# Mutations in an antibody Fv modelled against a Euryhalocaulis oxidoreductase

The antibody covers a surface made up of one face of a helix, several neighbouring strands and the loops between them, where acidic side chains lie beside nonpolar ones. The target is an SgcJ/EcaC family oxidoreductase from Euryhalocaulis, or possibly one domain of it. All structures and outcomes here are computed, and none comes from a binding experiment.

Target sequence: MTHRFFAAASVAALIAGPAVASDWDLNERFEAGMEAEDAAALAALFEEDAISYGPDGQTARGRAEIQASWQGFFDAFDNITLELAPDGSHGDDQTHAEWGIYTLTMTPAAGGEEITSMGRYTDYSVKSEDGWRYKFDHASPMAE

Starting Fv: VH: EVQLQQSGTVLARPGASVKMSCEASGYTSFYILIHWVKQRPGQGLEWIGAIELENGSASYIQKFKGKAKLTAVTSTTSVYMELSSLTNEDSAVYYCTLRNFFLGLQYWGQGTLVTVSA VL: EIVLTQSPVTLSVTPGDSVSLSCRASRDVKVLLHWFQQTSHESPRLLIKYASVLHSGIPSRFSGSGSGTDFTLSINSVETEDFGMYFCQQSKSLPFTFGGGTKLEIK

Predicted structure:
């Protein structure tokens, strides 16, 4: 997959106030899972009881539902790109919150034109002994 | 919340045309695709076609090309289906549904009953 | 087009029974198989999306499984409001097709 995910976090991470934990890596791991179209790898980025509020207004509760939802998404769409443009972040060695604008581009596998969804996102992650995981994320499309 | 409000029951004669409406509200998605489904009494569900609300682009299965015509009025969030050259085989309930763009057909209108009789 | 074959056509049960409904696709639809419930004179209601994801607000006695061509909807401890028609629908390729339905009726 040759698409670049612009985690504007690589550039925009320099605008934040208090120090963000230097080992926070969820944007990179999320990008890798998206590039691989690997629903299990993406679900593993979430806490066992995490909640994902998707841009379609659907809620996935728990890692298993999150994985099934990502699998459905990867089965339904081709040529998926996701770009995150963070507006800000806040956290410490144990917690990280990030918010910003997403741009999601994809083509329905069943046929049809490319679709672009742009909107706002917020995510919250916590660090455990085995690394960072999302406790929740939320995305909502912007009104026209 | 998402609502799809359809127009009322239609009684028609063979050979006539009918036009029914579906008005969508309460959605948050920027991409709105309205699907149409036919259900004859005692039979299953049959997909007719779909129309994109934003630009009026419509697609149909082959069986309904020339039979059904989908149009959209984006300023009012309404879509219409016109059925032409009606026969007894067109007597059915017709549903509009809004596709969740990540999922299948999640939101359904209440249906429009079309009865074709001499 | 993709043909969905549901079985059984009719399933007669007593409230409290547990049941399984089958949907078989003529071609691989991956997990793009969804389950709907329809009671008399009402529009279909989404139960299960992507074969196994319970739709919001649907009771946990409903569950789904499968991928590819073989899919199952299960109802643990059927309740009186569960009687009606059940349809599967695929969204893998146009036209989006439905199965012929399974009627769940009281014995």
């Amino acid at each position: 997959m040759t698409h670049r995910f612009f985690a504007a976090a690589s550039v925009a991470a320099l605008i934040a106030g208090p120090a963000v934990a230097s080992d926070w890596d969820l944007n990179e791991r999320f990008e890798a899972g998206m590039e691989a179209e690997d629903a299990a790898a993406l679900a593993a980025l979430f806490e066992e009881d995490a909640i994902s509020y998707g841009p379609d207004g659907q809620t996935a509760r728990g890692r298993a539902e999150i994985q099934a939802s990502w699998q459905g998404f990867f089965d339904a769409f081709d040529n998926i790109t996701l770009e995150l443009a963070p507006d800000g972040s806040h956290g410490d060695d144990q917690t990280h919150a990030e918010w910003g604008i997403y741009t999601l581009t994809m083509t329905p596998a069943a046929g049809g034109e490319e679709i672009t969804s742009m909107g706002r996102y917020t995510d919250y992650s916590v660090k455990s002994e085995d690394g960072w995981r999302y406790k929740f994320d939320h995305a909502s499309p912007m009104a026209e | 919340e998402v609502q799809l409000q359809q127009s009322g029951t239609v009684l028609a004669r063979p050979g006539a045309s009918v036009k029914m409406s579906c008005e969508a509200s309460g959605y948050t998605s920027f991409y709105i695709l309205i699907h149409w489904v036919k259900q004859r009494p005692g039979q299953g569900l049959e997909w007719i076609g779909a129309i994109e609300l934003e630009n009026g682009s419509a697609s149909y299965i082959q069986k309904f090309k020339g039979k059904a015509k989908l149009t959209a009025v984006t300023s009012t969030t309404s879509v219409y289906m016109e059925l032409s050259s009606l026969t007894n085989e067109d007597s059915a309930v017709y549903y509009c549904t809004l596709r969740n763009f990540f999922l299948g057909l999640q939101y359904w209108g209440q249906g429009t009953l079309v009865t074709v009789s001499a | 087009e993709i043909v969905l074959t549901q079985s059984p056509v009719t399933l007669s049960v007593t409230p409290g029974d547990s049941v399984s409904l089958s949907c078989r696709a003529s071609r691989d639809v991956k997990v793009l198989l969804h389950w709907f419930q329809q009671t008399s004179h009402e529009s279909p209601r989404l139960l299960i999306k992507y074969a196994s994801v319970l739709h919001s607000g649907i009771p946990s006695r409903f569950s789904g499984s499968g991928s590819g061509t073989d899919f199952t909807l299960s109802i643990n401890s059927v309740e009186t409001e569960d009687f009606g028609m059940y349809f599967c629908q695929q969204s893998k390729s146009l036209p989006f097709t439905f199965g012929g339905g399974t009627k769940l009726e009281i014995k």

Numbering is sequential along each chain. Antibody residues carry the prefix VH or VL, and residues without a prefix belong to the target. Each design is made from, and compared with, the best one so far, called the template.

## VH N100K

VH Asn100, in CDR-H3, rests against Asp56 and hydrogen-bonds to its backbone. The N100K substitution is predicted to reduce affinity sharply, and the starting Fv remains the template.

The variant has no reliable binding pose. Lysine might seem a natural partner for aspartate, but this position may be unable to accommodate a charged group.

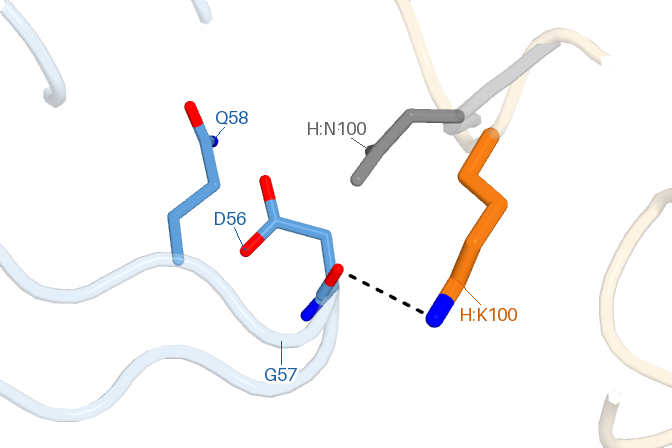
VH N100K near Asp56, Gly57 and Gln58, with the old side chain in gray, the new one in orange and target residues in blue. Here and below, any dashes link polar atoms that lie close in one sampled model; a bond that most other predictions lack is treated as absent in the text.

## VL L94Y

VL Leu94, in CDR-L3, only grazes Ala110. There is reason to expect that L94Y makes binding stronger, and it enters the template.

VL Tyr94 lies against Ala110, and its broad ring probably covers this small loop residue better than leucine does. Elsewhere, VH Phe102 gains contact with Met106 and VH Leu103 with Asp56, while VL Tyr50 leaves Ser69. VH Asn100 loses its hydrogen bond, which therefore seems dispensable.

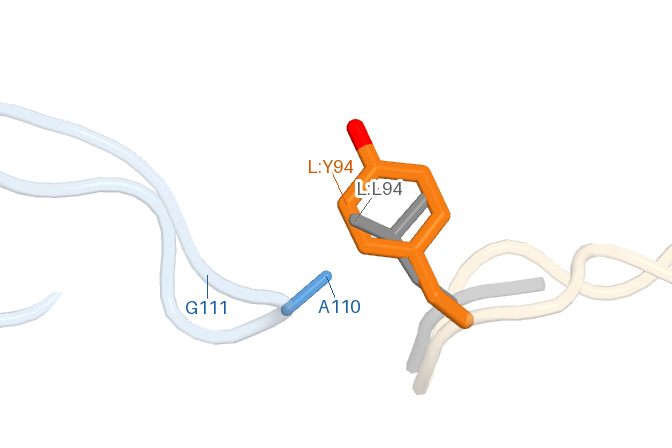
VL L94Y beside Ala110 and Gly111.

## VH N100M and VL K92R

VH Asn100 now makes only slight contact with Asp56, as does VL Lys92 of CDR-L3 with Ala110. The pair N100M and K92R is a predicted winner for binding, and both are carried forward.

VH Met100 still only brushes Asp56, and VL Arg92 lightly touches Ala109 and Ala110. VH Phe101 gains Asp56 and loses Ile115. These small shifts do not explain the improvement, and neither mutation can be credited alone. The tolerance of methionine does suggest that charge, more than length, is the difficulty with lysine at VH 100.

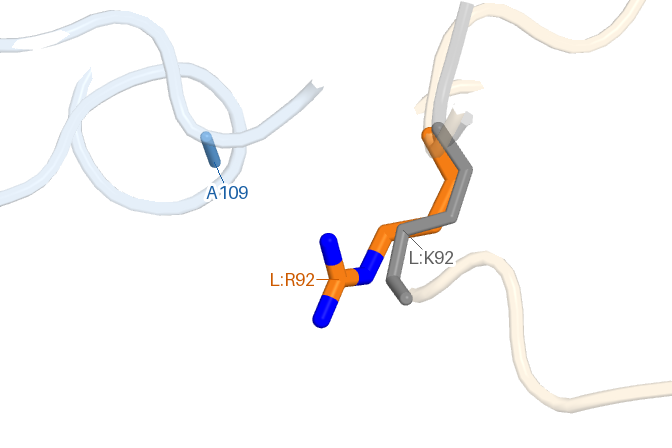
VL K92R beside Ala109.

## VL L32P

VL Leu32, in CDR-L1, sits on the target helix at Gly72, Asp75 and Ala76. Against the template, the L32P variant loses heavily on predicted affinity and is set aside.

No dependable pose emerges. Glycine and alanine leave a shallow patch on the helix that leucine can fill. Proline has less reach and restricts the backbone, so it may both uncover the patch and distort the loop.

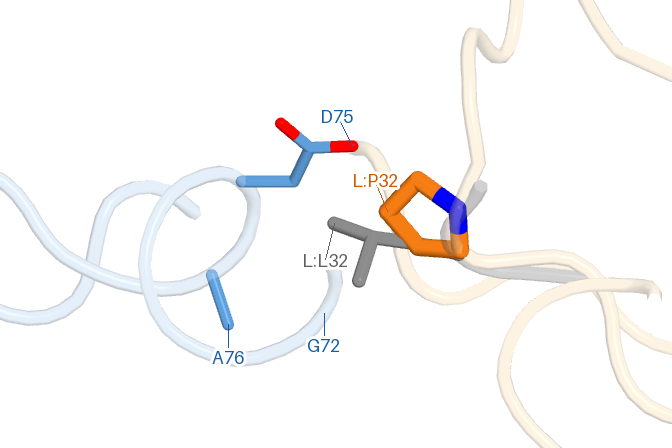
VL L32P near Gly72, Asp75 and Ala76, with the variant laid onto the template's pose.

## VL V31N and VL V53E

VL Val31, in CDR-L1, contacts Gln71 and Asp75 and hydrogen-bonds to the latter through its backbone. VL Val53, in CDR-L2, meets Glu65 and Ala68 on the same helix. In the presence of V31N and V53E, modelled binding appears greatly diminished, so the template is unchanged.

The model cannot place this variant with confidence. Both mutations make a nonpolar contact polar, and glutamate could also be repelled by Glu65. Their separate effects are unknown.

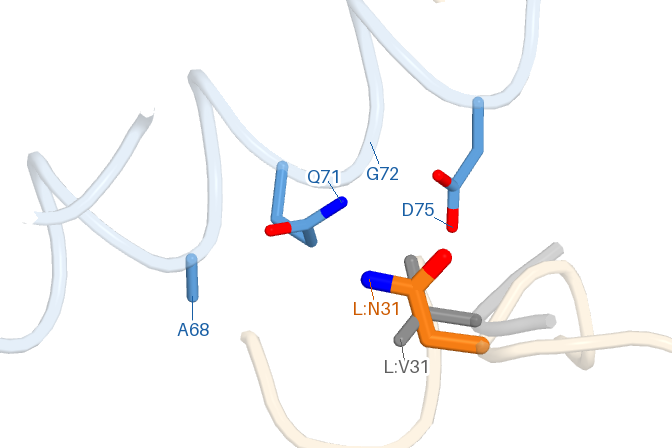
VL V31N near Gln71, Gly72 and Asp75, with the variant superposed on the template's pose.

## VH F101R

VH Phe101, in CDR-H3, touches Asp56 and the hydrophobic group of Phe73, Phe77 and Met106. The F101R substitution is predicted to reduce affinity severely and is not kept.

A well-defined pose is again lacking. Arginine would bring a charge into largely nonpolar surroundings, a cost that the nearby Asp56 probably cannot repay.

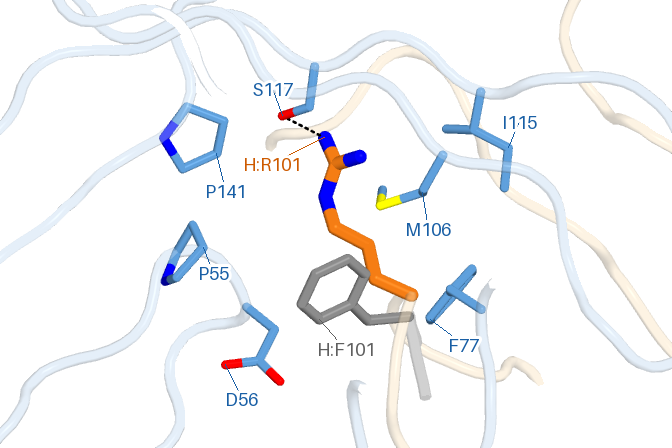
VH F101R among Pro55, Asp56, Phe77, Met106 and Ile115.

## VH S29M and VH F30Y

In CDR-H1, VH Ser29 has no consistent target contact, while VH Phe30 lies across Ile115, Ser117 and Pro141. There is reason to expect that S29M with F30Y makes binding weaker, and neither is retained.

VH Met29 reaches Asp56 and Pro141, but VH Tyr30 leaves the phenylalanine's site for Glu144. Loss of that nonpolar packing may outweigh the new contacts. The hydroxyl could disfavor the site, or the methionine could crowd the ring out.

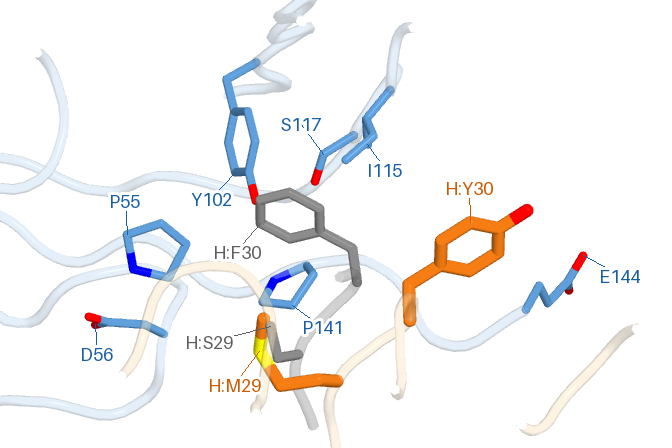
VH F30Y and S29M with Asp56, Ile115, Ser117, Pro141 and Glu144.

## VH L103S

VH Leu103, in CDR-H3, leans on two polar residues, Asp56 and Gln58. L103S ranks as a predicted winner for binding and joins the template.

VH Ser103 hydrogen-bonds to Asp56 through both side chain and backbone, and it keeps contact with Gln58. The backbone of VH Phe102 also bonds to Asp56. VH Met100 settles against Asp56 and VL Phe96 against Ala110, although VH Phe101 loses Asp56 and VH Phe102 loses Phe77. A small hydroxyl side chain probably lets the loop supply the aspartate with donors, whereas leucine covers it without satisfying it.

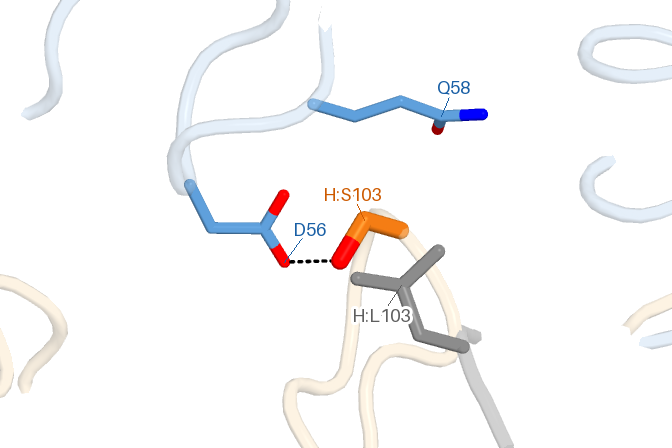
VH L103S beside Asp56 and Gln58.

## VH F101W and VL S93G

In this template VH Phe101 contacts Phe77 and Ile115, and VL Ser93 of CDR-L3 skims Ala110. The variant with F101W and S93G loses to the template on computed affinity and is dropped.

VH Trp101 moves to Pro55, Asp56, Leu104, Met106 and Ser117, while VL Gly93 stays marginal. VH Phe102 shifts toward Gly72 and Ala76, giving up Pro55 and its backbone bond to Asp56, and VH Met100 loses Asp56 as well. The larger ring may displace its neighbours despite its own wider contacts, though added flexibility from glycine could also contribute.

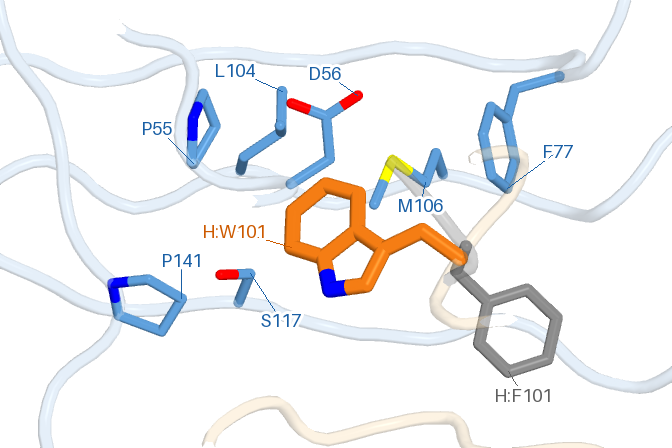
VH F101W among Pro55, Asp56, Phe77, Leu104, Met106 and Ser117.

## VL R92L

VL Arg92 has only glancing contacts with Asp75, Ala109 and Ala110. With R92L present, predicted binding appears much diminished, and arginine stays.

VL Leu92 still brushes both alanines but no longer Asp75. So small a change in contact hardly accounts for the loss. Attraction between a positive charge and the acidic helix, which needs no close packing, is a plausible explanation.

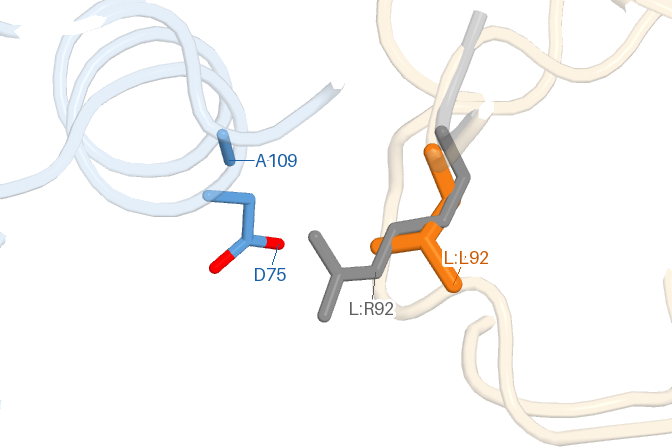
VL R92L near Asp75 and Ala109.

## VL R92Y

The same VL Arg92, loosely placed between Asp75 and the Ala109–Ala110 loop, becomes tyrosine. The R92Y substitution is predicted to reduce affinity greatly, and the template stands.

No convincing pose is found. Both uncharged replacements fare badly, whereas lysine and arginine each support a modelled complex, which strengthens the inference that charge matters here.

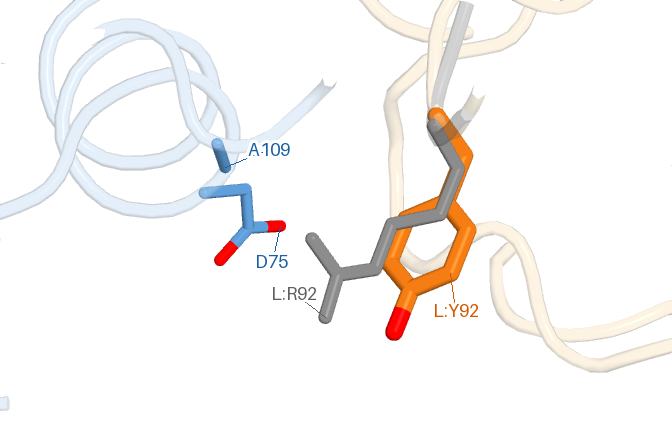
VL R92Y near Asp75 and Ala109.

## VH L105Y

VH Leu105, in CDR-H3, makes faint contact with Asp56, Gly57 and Gln58. There is reason to expect that L105Y makes binding stronger, and it is adopted.

VH Tyr105 lies along Gln58 and hydrogen-bonds to the backbone of Thr59. Tyrosine likely suits this strand because it combines a flat packing surface with a hydroxyl that can reach the main chain. CDR-H1 also gains contacts, VH Ser29 with Asp56 and VH Phe30 with Met106 and Pro141.

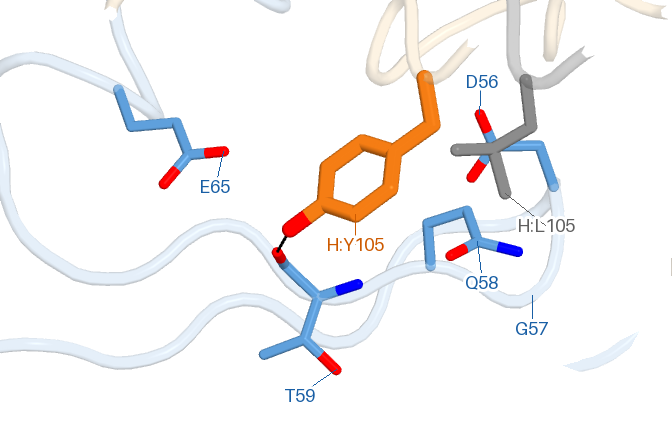
VH L105Y beside Asp56, Gly57, Gln58 and Thr59.

## VH F101L

VH Phe101 now nestles among Pro55, Asp56, Phe73, Phe77 and Met106. F101L is a predicted loser for binding by a wide margin and is not carried forward.

Of these partners, VH Leu101 keeps only Phe77. VH Ser29, VH Tyr31 and VH Met100 also lose contacts. VH Phe102 gains Leu104 and VL Arg92 bonds to the backbone of Asp75, apparently without compensating. Hydrophobicity alone seems insufficient, and the site probably needs the size and flat shape of a phenyl ring.

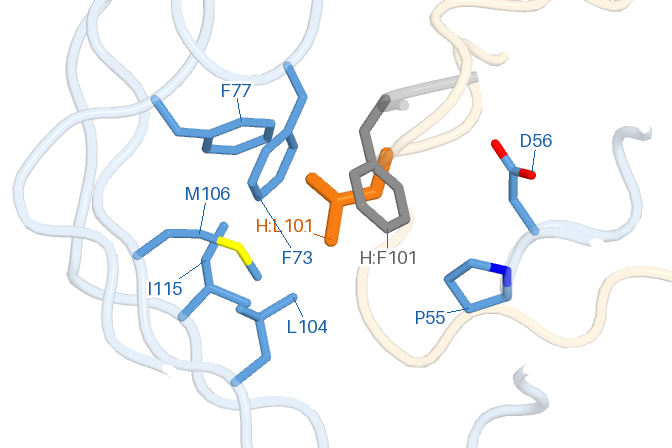
VH F101L among Pro55, Asp56, Phe73, Phe77 and Met106.

## VH F101L and VL V31I

This design combines F101L, at the same site among Pro55, Asp56, Phe73, Phe77 and Met106, with a mutation of VL Val31, which contacts Gln71. Against the template, the variant with F101L and V31I loses badly on predicted affinity and is discarded.

VL Ile31 keeps Gln71, adds Gly72 and makes a backbone hydrogen bond to Asp75, but VH Leu101 again holds only Phe77. VL Lys49 loses its salt bridge to Glu65. F101L alone gives a similarly large loss, so V31I fails to rescue it, and its own effect remains unknown.

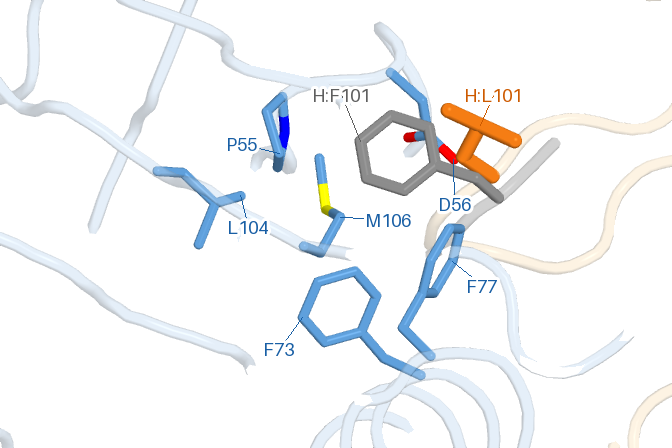
VH F101L in the double mutant, with Pro55, Asp56, Phe73, Phe77 and Met106.

## The resulting Fv

The best design carries VH N100M, L103S and L105Y with VL K92R and L94Y. Its interface is modelled with confidence, and its predicted binding is far better than that of the starting Fv.

Sequence: VH: EVQLQQSGTVLARPGASVKMSCEASGYTSFYILIHWVKQRPGQGLEWIGAIELENGSASYIQKFKGKAKLTAVTSTTSVYMELSSLTNEDSAVYYCTLRMFFSGYQYWGQGTLVTVSA VL: EIVLTQSPVTLSVTPGDSVSLSCRASRDVKVLLHWFQQTSHESPRLLIKYASVLHSGIPSRFSGSGSGTDFTLSINSVETEDFGMYFCQQSRSYPFTFGGGTKLEIK

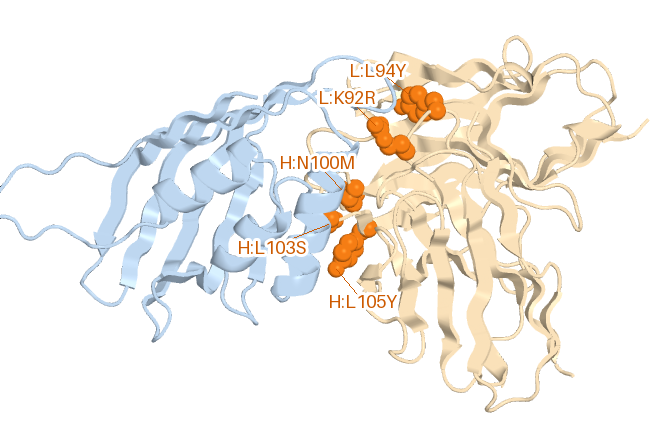
The whole complex, with the target in pale blue, the Fv in pale orange and the side chains that differ from the start as orange spheres.

## What the target favors

The predictions favor a CDR-H3 that matches both kinds of surface beneath it. VH Phe101 and VH Phe102 cover the nonpolar region around Pro55 and Phe73, with VH Phe101 extending to Phe77 and Met106. Beside them, a small hydrogen-bond donor at VH 103 engages Asp56, and tyrosine at VH 105 meets Gln58 and the Thr59 backbone. VH Phe30 continues the nonpolar coverage over Ile115 and Pro141.

On the light chain, the models favor nonpolar residues at VL 31, 32 and 53 along the helix, a positive side chain at VL 92 near Asp75, and tyrosine at VL 94 over Ala110. The support for VH 30, VL 31 and VL 53 comes only from paired mutations, and VH Phe102 is never varied.

The predictions argue against lysine at VH 100, proline at VL 32, uncharged residues at VL 92, and arginine, leucine or possibly tryptophan at VH 101. An acidic residue facing Glu65 is also suspect. Added contacts are a poor guide when they come at the expense of the phenylalanine packing or the hydrogen bonds to Asp56.